User: A tryptophan stands out on a helix of this target, ribulokinase from Lentilactobacillus. How does the nanobody meet it?

Target: MDESRVRDEIVSGNISLGIELGSTQIKEVLVTSDFQTIASGDYLWENELDNGIWTYPIEKIWDGIQTSYATLALEVHDKYGVDLKKIGSIGECHDARLHGL

Starting nanobody: QVQLVESGGGLVQAGGSLRLSCAASGFIDGIILGHWYRQAPGKEREWVAAIIIGNGRTHYADSVKGRFTISRDNAKNTVYLQMNSLKPEDTAVYYCNVELLDFNFEVDDYWGQGTQVTVSS

The two are predicted to dock like this:
């Protein structure tokens, strides 16, 4: 899908957000309606998470999701010249070793 | 309801410096991005710089790289733009913009009313 078509998908909201909560980082990816990955974001946990995986508070997880989203949103702006306003659907995937409060 | 107040604009000679501030108040939880935009008379509004509130990473338009620095002070809910080596083509109204992400992954953005920067030759 060329850049102009991708821009149209973003503006129309024909995009999906995938969120992976992993043991070392949070990752987010933005995909088009035909499953092309067009942007991504991440948030590396401030500490080594192997030791902290049992008790990570929900507020820290949400902060990480927000920071990862902001990274992705800047990539969309830089690459396509548009702002991310609409998301058509959202999917989440959790690492079995990562638990929130 | 977020209110943004820009300050620090003014008249400066080419080669000079100004520091803009954007103080956020109201329901400011969930701000994830701070931006500066500018608009010169008769031109479209152009993006200048952005900062990720959560980790401080910055991005710049090519026209300002190396001269402008965006920063934030999260304790004061304030975003700054340090403008150095100013040129007449930097003359514009500068606008602060912030983006908020809520728990439904809906983005709201808010704009300040702008502060004039005039760079004389």
């Amino acid at each position: 899908m060329d850049e102009s078509r991708v821009r149209d998908e973003i503006v129309s909201g024909n995009i999906s957000l995938g969120i992976e909560l992993g043991s070392t980082q949070i990752k987010e990816v933005l995909v088009t309606s035909d499953f092309q990955t067009i942007a991504s974001g991440d948030y590396l946990w401030e500490n080594e998470l192997d030791n902290g995986i049992w008790t990570y508070p929900i507020e820290k997880i949400w902060d990480g999701i927000q920071t990862s989203y902001a990274t992705l949103a800047l990539e969309v702006h830089d690459k396509y010249g548009v702002d991310l306003k609409k998301i058509g659907s959202i999917g989440e995937c959790h690492d079995a070793r990562l638990h929130g409060l | 309801q977020v209110q943004l107040v820009e300050s620090g604009g003014g008249l400066v000679q080419a080669g000079g410096s100004l520091r803009l501030s954007c103080a956020a108040s109201g329901f400011i939880d969930g701000i994830i991005l701070g931006h500066w935009y500018r608009q010169a008379p008769g031109k479209e509004r152009e993006w200048v710089a952005a900062i990720i509130i959560g980790n401080g990473r910055t991005h710049y338009a090519d026209s300002v790289k190396g001269r402008f620095t965006i920063s934030r002070d999260n304790a004061k809910n304030t975003v700054y733009l340090q403008m150095n080596s100013l040129k007449p083509e930097d003359t514009a109204v500068y606008y602060c913009n912030v983006e908020l992400l809520d728990f439904n992954f809906e983005v709201d953005d808010y704009w300040g009313q702008g502060t004039q920067v005039t760079v004389s030759s």

Expert: The structures and outcomes here are a model's predictions, plausible but unconfirmed by measurement. With each chain numbered sequentially, that tryptophan is the target's Trp62. The binder's CDR3 rests Phe103 against it and tucks Phe105 into a pocket it forms with Leu17, Ile19, Ile65, Tyr69 and Ile90. CDR1, CDR2 and the framework cover the target's helical surface from Gln66 to Asp78. Each round changes the binder and compares it with the reference, the best design so far.

User: Does Leu101 to Arg damage the interface?

Expert: Yes, predicted binding suffers. Leu101 in CDR3 lies against the target's Gln66 and Tyr69, whereas the arginine variant cannot be placed reliably. A long, charged side chain may not fit there. The reference stays.

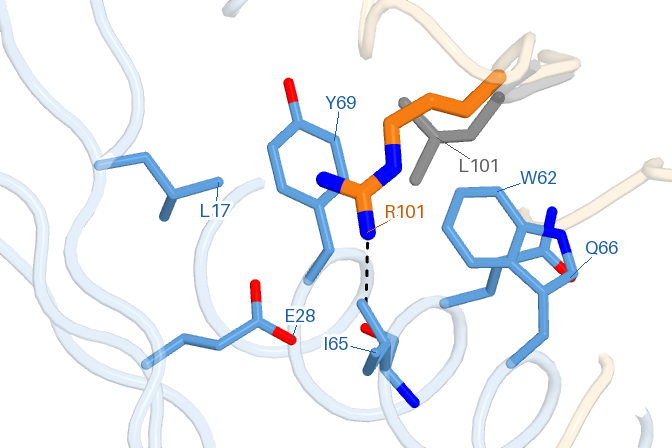
Leu101 to Arg near the target's Trp62, Gln66 and Tyr69, with the old side chain gray, the new orange and target residues blue. Each close-up shows one of several predicted models, with close polar atoms joined by dashes; the text goes by what most predictions agree on, which may be fewer bonds.

User: Is Asn104 to Tyr a help, a hindrance or neither?

Expert: Neither, by prediction. This CDR3 asparagine only grazes the target's Ile90, and tyrosine finds no lasting partner. Asn104 stays.

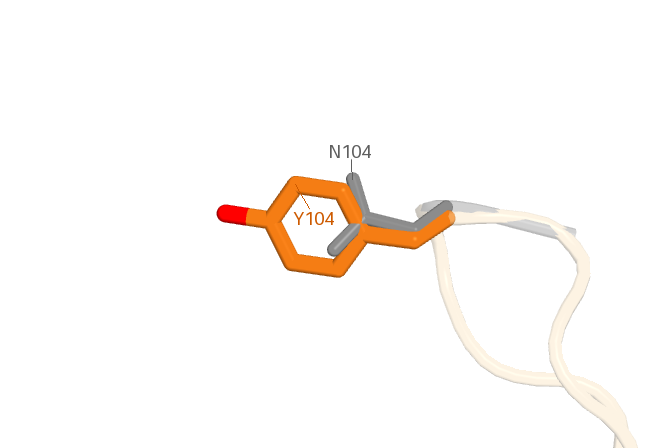
Asn104 to Tyr, with no target residue close enough to draw.

User: True or false: Asn104 to Phe makes a weaker binder.

Expert: False; predicted binding barely shifts. Phenylalanine also fails to settle on the target, so this side chain probably points away from it. The reference is unchanged.

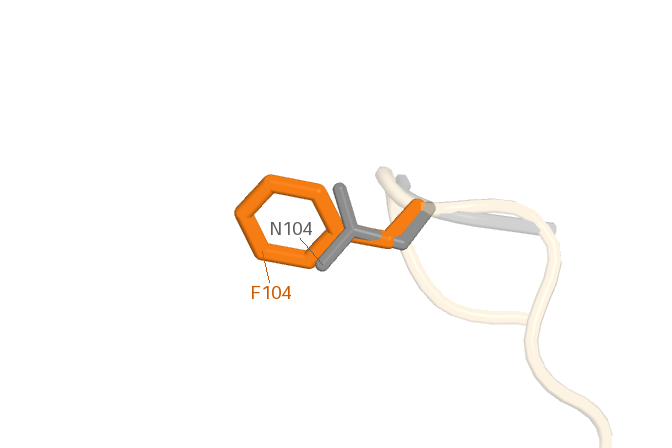
Asn104 to Phe, with no target residue within drawing range.

User: Would Leu33 to Phe with Phe105 to Val hurt the grip?

Expert: Yes, predicted binding weakens greatly, and no dependable complex emerges. In the reference, CDR1's Leu33 touches the target's Ala70 and Leu74, and Phe105 fills the pocket. Crowding at one and a cavity at the other are both plausible, but this round cannot separate them. Both are discarded.

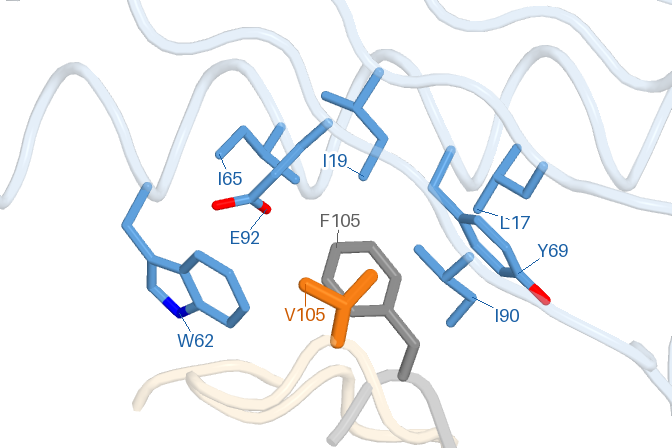
Phe105 to Val amid the target's Leu17, Ile19, Trp62 and Ile90.

User: Would Asn55 to Asp tighten or loosen the grip?

Expert: Likely neither. The similarly shaped residues both rest on the target's Thr67 from CDR2. The binder's Arg57 gains a hydrogen bond to the target's Thr71, without evident benefit, so Asn55 stays.

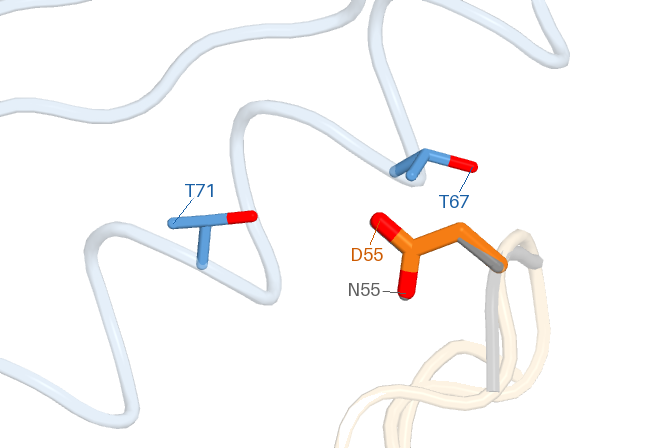
Asn55 to Asp beside the target's Thr67 and Thr71.

User: With His35 to Trp, would the binder lose grip?

Expert: No, its predicted grip tightens. His35 in CDR1 hardly reaches the target's Leu74, while tryptophan lies against both Leu74 and His77. The binder's Leu33 and Ala50 lose touch with Leu74, but the broad ring probably covers this patch better. This becomes the reference.

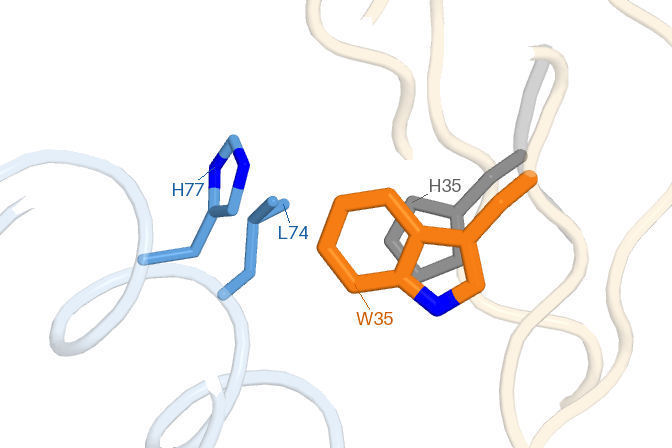
His35 to Trp beside the target's Leu74 and His77.

User: Does Gly30 to Glu harm the interface?

Expert: No, binding likely holds. At this CDR1 position, glycine and glutamate both just brush the target's Gln66, so the added charge finds no real partner. Gly30 stays.

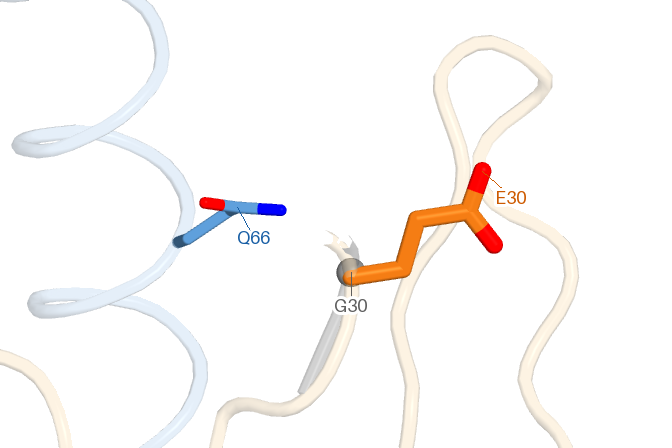
Gly30 to Glu near the target's Gln66.

User: What is your verdict on Phe105 to Tyr?

Expert: Neither help nor hindrance is predicted. The ring keeps the target's Ile19, Trp62 and Ile90 but loses Leu17 and Ile65, while its hydroxyl hydrogen-bonds to Glu92. The polar gain may offset the lost packing. Phe105 stays.

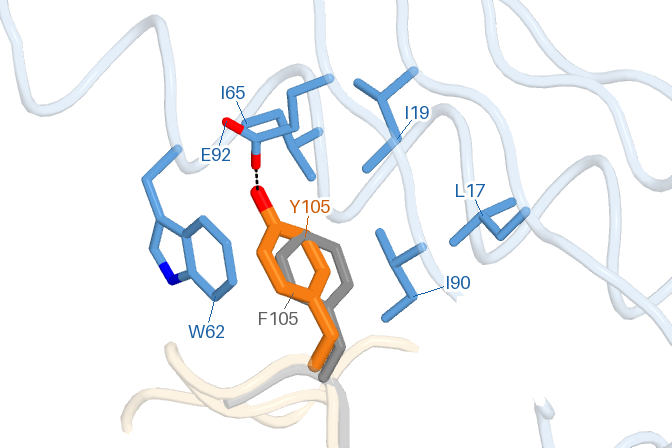
Phe105 to Tyr among the target's Ile19, Trp62, Ile90 and Glu92.

User: True or false: Glu99 to Ile with Val107 to Trp weakens binding.

Expert: True, as modelled. In CDR3, Glu99 skims the target's Tyr69, Ala73 and Leu84, and isoleucine holds no contact. Trp107 trades valine's contact with Tyr69 for Ala73, Asp83, Leu84 and Lys85. The binder's Phe105 gains Tyr69, but Ile32 loses it, and Leu101 leaves Trp62 and Gln66. The loop may be displaced, by either change or both. Neither is kept.

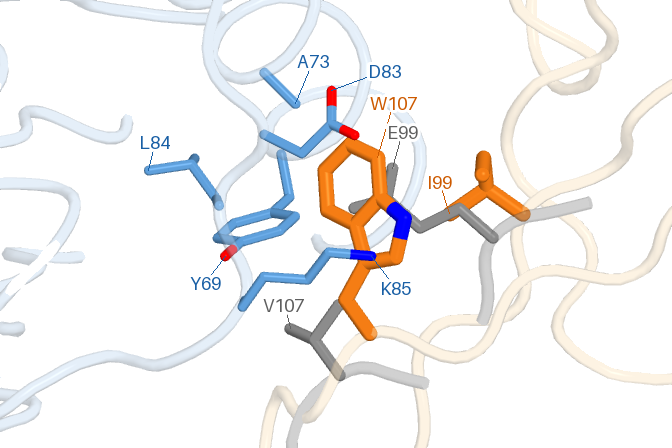
Val107 to Trp and Glu99 to Ile near the target's Tyr69, Leu84 and Lys85.

User: Would Phe103 to Trp hurt the grip?

Expert: No, it should hold steady. Either ring rests on the target's Trp62, and the larger one reaches nothing new. Phe103 stays.

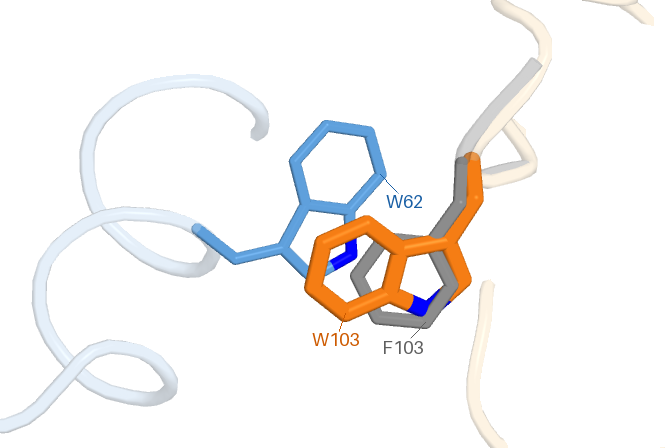
Phe103 to Trp against the target's Trp62.

User: Would His59 to Tyr with Phe105 to Arg tighten or loosen it?

Expert: Loosen it severely, the model predicts, leaving no trustworthy arrangement. In the reference, CDR2's His59 touches the target's Leu74 and hydrogen-bonds to Asp78, and Phe105 sits among nonpolar side chains. Burying a charge in that pocket is probably costly, though the tyrosine may share the blame. Both are dropped.

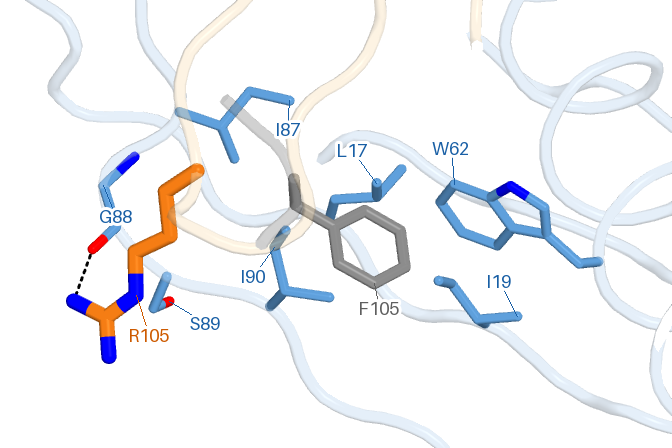
Phe105 to Arg among the target's Leu17, Ile19, Trp62 and Ile90.

User: Would the binder lose grip with Phe105 to Val alone?

Expert: Yes, its predicted grip loosens. Valine keeps only the target's Ile90, giving up Leu17, Ile19, Trp62 and Ile65. Being hydrophobic seems insufficient without a ring's reach. Phe105 stays.

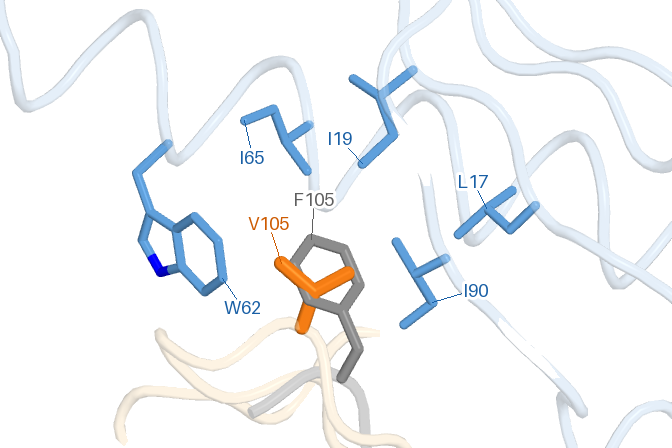
Phe105 to Val facing the target's Leu17, Ile19, Trp62, Ile65 and Ile90.

User: Does Asp102 to Arg damage the interface?

Expert: No, binding likely holds. Both residues only graze the target's Trp62 from CDR3, so charge seems to matter little here in this reference. Asp102 stays.

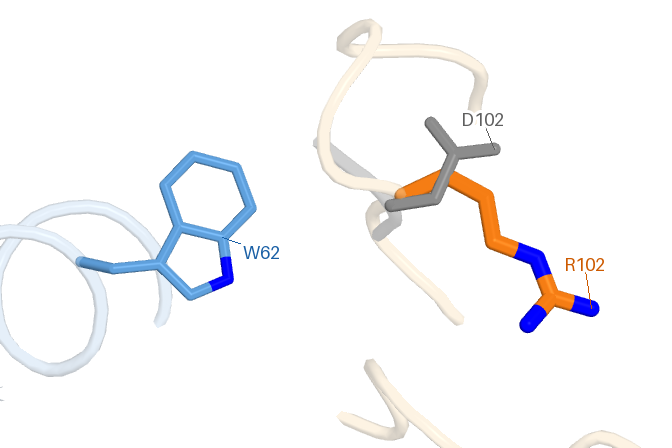
Asp102 to Arg near the target's Trp62.

User: Is Asp29 to Tyr a help or a hindrance?

Expert: Neither, in the prediction. Asp29 in CDR1 has no stable contact, and tyrosine reaches the target's Trp62. That contact may be too peripheral to matter, and the change is not kept.

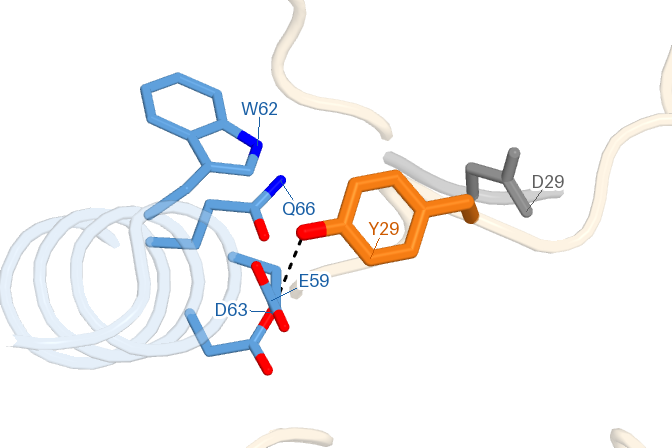
Asp29 to Tyr near the target's Glu59, Trp62, Asp63 and Gln66.

User: True or false: Arg57 to Leu makes a weaker binder.

Expert: False; computed binding hardly moves. This CDR2 arginine just brushes the target's Thr71 and leucine holds nothing, so little is lost. Arg57 stays.

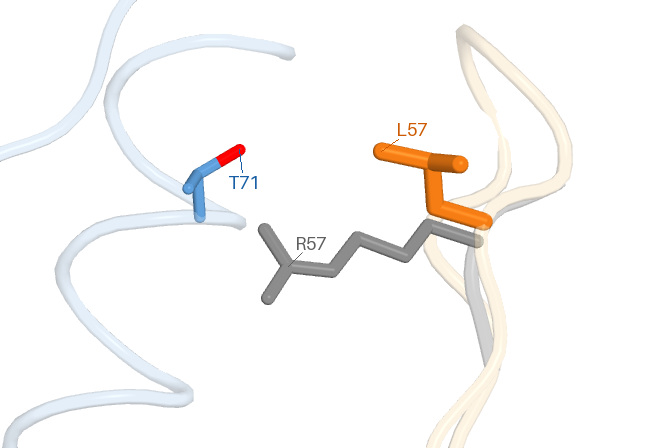
Arg57 to Leu near the target's Thr71.

User: Would Leu101 to Ser hurt the grip?

Expert: No, it is predicted to improve it. Leucine lies against the target's Trp62, Gln66 and Tyr69, with a backbone hydrogen bond to Gln66. Serine sheds that packing and hydrogen-bonds to Gln66 through its side chain. The binder's Asp102 backbone and Phe105 also engage Gln66, although Ile32 and Val107 lose Tyr69, and Glu99 nears the target's like-charged Asp83. A small polar residue may let CDR3 settle where arginine could not. This is the new reference.

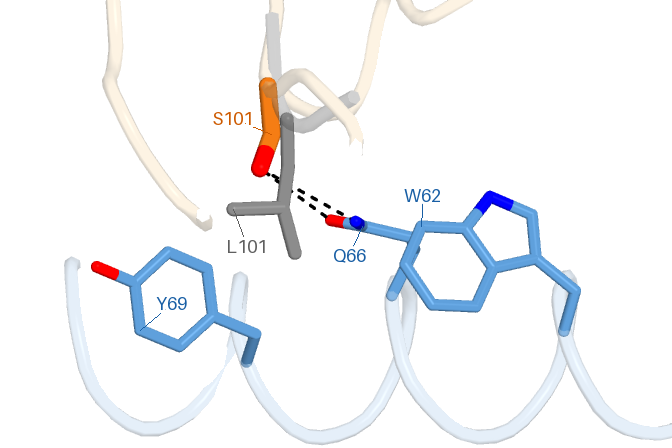
Leu101 to Ser beside the target's Trp62, Gln66 and Tyr69.

User: Would Asp102 to Glu tighten or loosen the grip?

Expert: Loosen it sharply, by prediction. Asp102's backbone bond to the target's Gln66 disappears, and glutamate merely skims Trp62. The binder's Ser101 and Phe105 also lose Gln66, and Val107 its packing on Lys85. Since arginine was tolerated earlier, aspartate may support a loop shape that arises with Ser101. Asp102 stays.

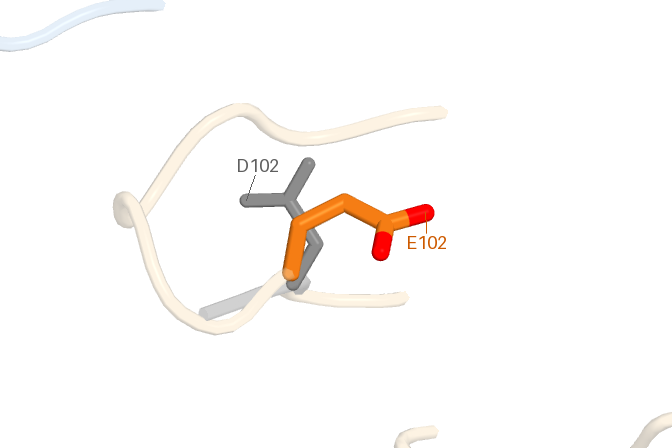
Asp102 to Glu, with no target residue near enough to draw.

User: With Val107 to Ile and Asp109 to Tyr, would the binder lose grip?

Expert: No, its predicted grip tightens. Ile107 keeps valine's backbone-to-backbone hydrogen bond with the target's Lys85 and now packs against Tyr69 and Leu84 instead. Tyr109, also in CDR3, gives up aspartate's salt bridge with Lys85 to lie on Asp83 and Leu84 and hydrogen-bond to Leu84's backbone.

Elsewhere, the binder's Tyr37 bonds to the target's His77, Glu106 meets Lys86, and Glu99 no longer sits by Asp83, while Ile52 loses Leu74 and Asp102 its bond to Gln66. Fuller coverage of the target's loop probably outweighs the losses, though neither change can be credited alone. Both enter the reference.

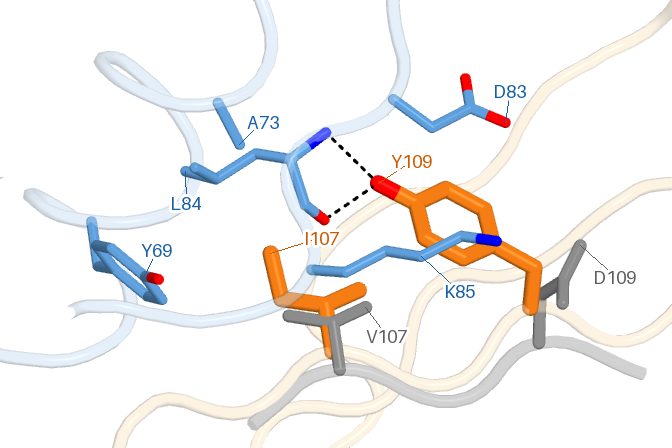
Val107 to Ile and Asp109 to Tyr beside the target's Tyr69, Asp83, Leu84 and Lys85.

User: Does Gly30 to Asn damage the interface?

Expert: Yes, predicted binding suffers badly. Glycine has no steady contact, while asparagine hydrogen-bonds to the target's Gln66 and the binder's Ser101 loses its bond there. The binder's Tyr37 also loses His77, and Arg57 a salt bridge with Asp42, despite new packing by Ile32, Ile52 and Phe103. Asparagine may compete for Gln66, which would fit glutamate being harmless when it hardly reached that residue and Ser101 was absent. Gly30 stays.

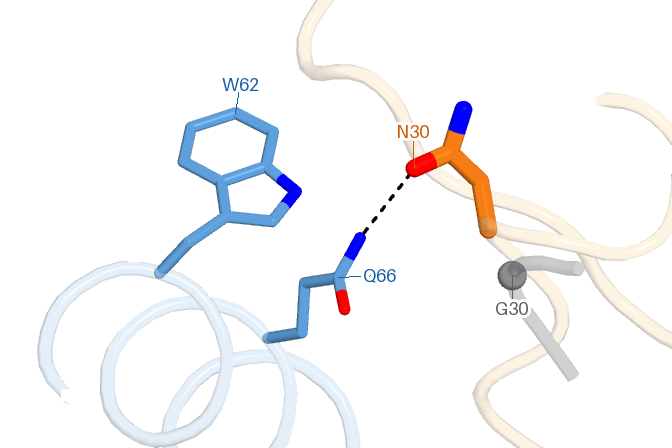
Gly30 to Asn near the target's Trp62 and Gln66.

User: Which design is best overall?

Expert: The one carrying His35 to Trp, Leu101 to Ser, Val107 to Ile and Asp109 to Tyr. It is predicted to bind far better than the start, with a confidently modelled interface.

Final nanobody: QVQLVESGGGLVQAGGSLRLSCAASGFIDGIILGWWYRQAPGKEREWVAAIIIGNGRTHYADSVKGRFTISRDNAKNTVYLQMNSLKPEDTAVYYCNVELSDFNFEIDYYWGQGTQVTVSS

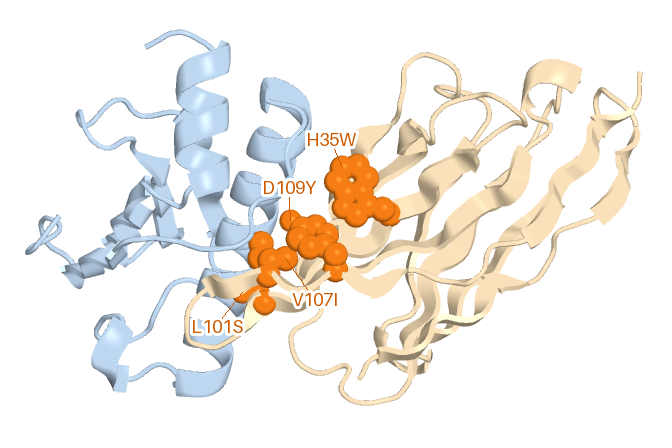
The whole final complex, target pale blue and binder pale orange, with side chains that differ from the start as orange spheres.

User: What does this target want from a binder?

Expert: The predictions favor an aromatic ring, Phe or Tyr, at binder position 105 for the pocket beside the target's Trp62, with another at 103 resting on that tryptophan. They favor Trp35 over the target's Leu74 and His77, a small polar Ser101 bonded to Gln66, and Ile107 with Tyr109 along the loop from Asp83 to Lys85. The binder's Ile32, Leu33 and Ile52 supply nonpolar cover around the target's Ala70.

They argue against valine at 105, arginine at 101 and, once Ser101 is present, Glu102 or Asn30, both of which cost it the bond to Gln66. Arg105, Phe33, Tyr59, Ile99 and Trp107 are suspect only as members of unfavorable pairs. The changes tried at 29, 55, 57 and 104 make little predicted difference, so a new contact is worth judging by what happens to the contacts around it.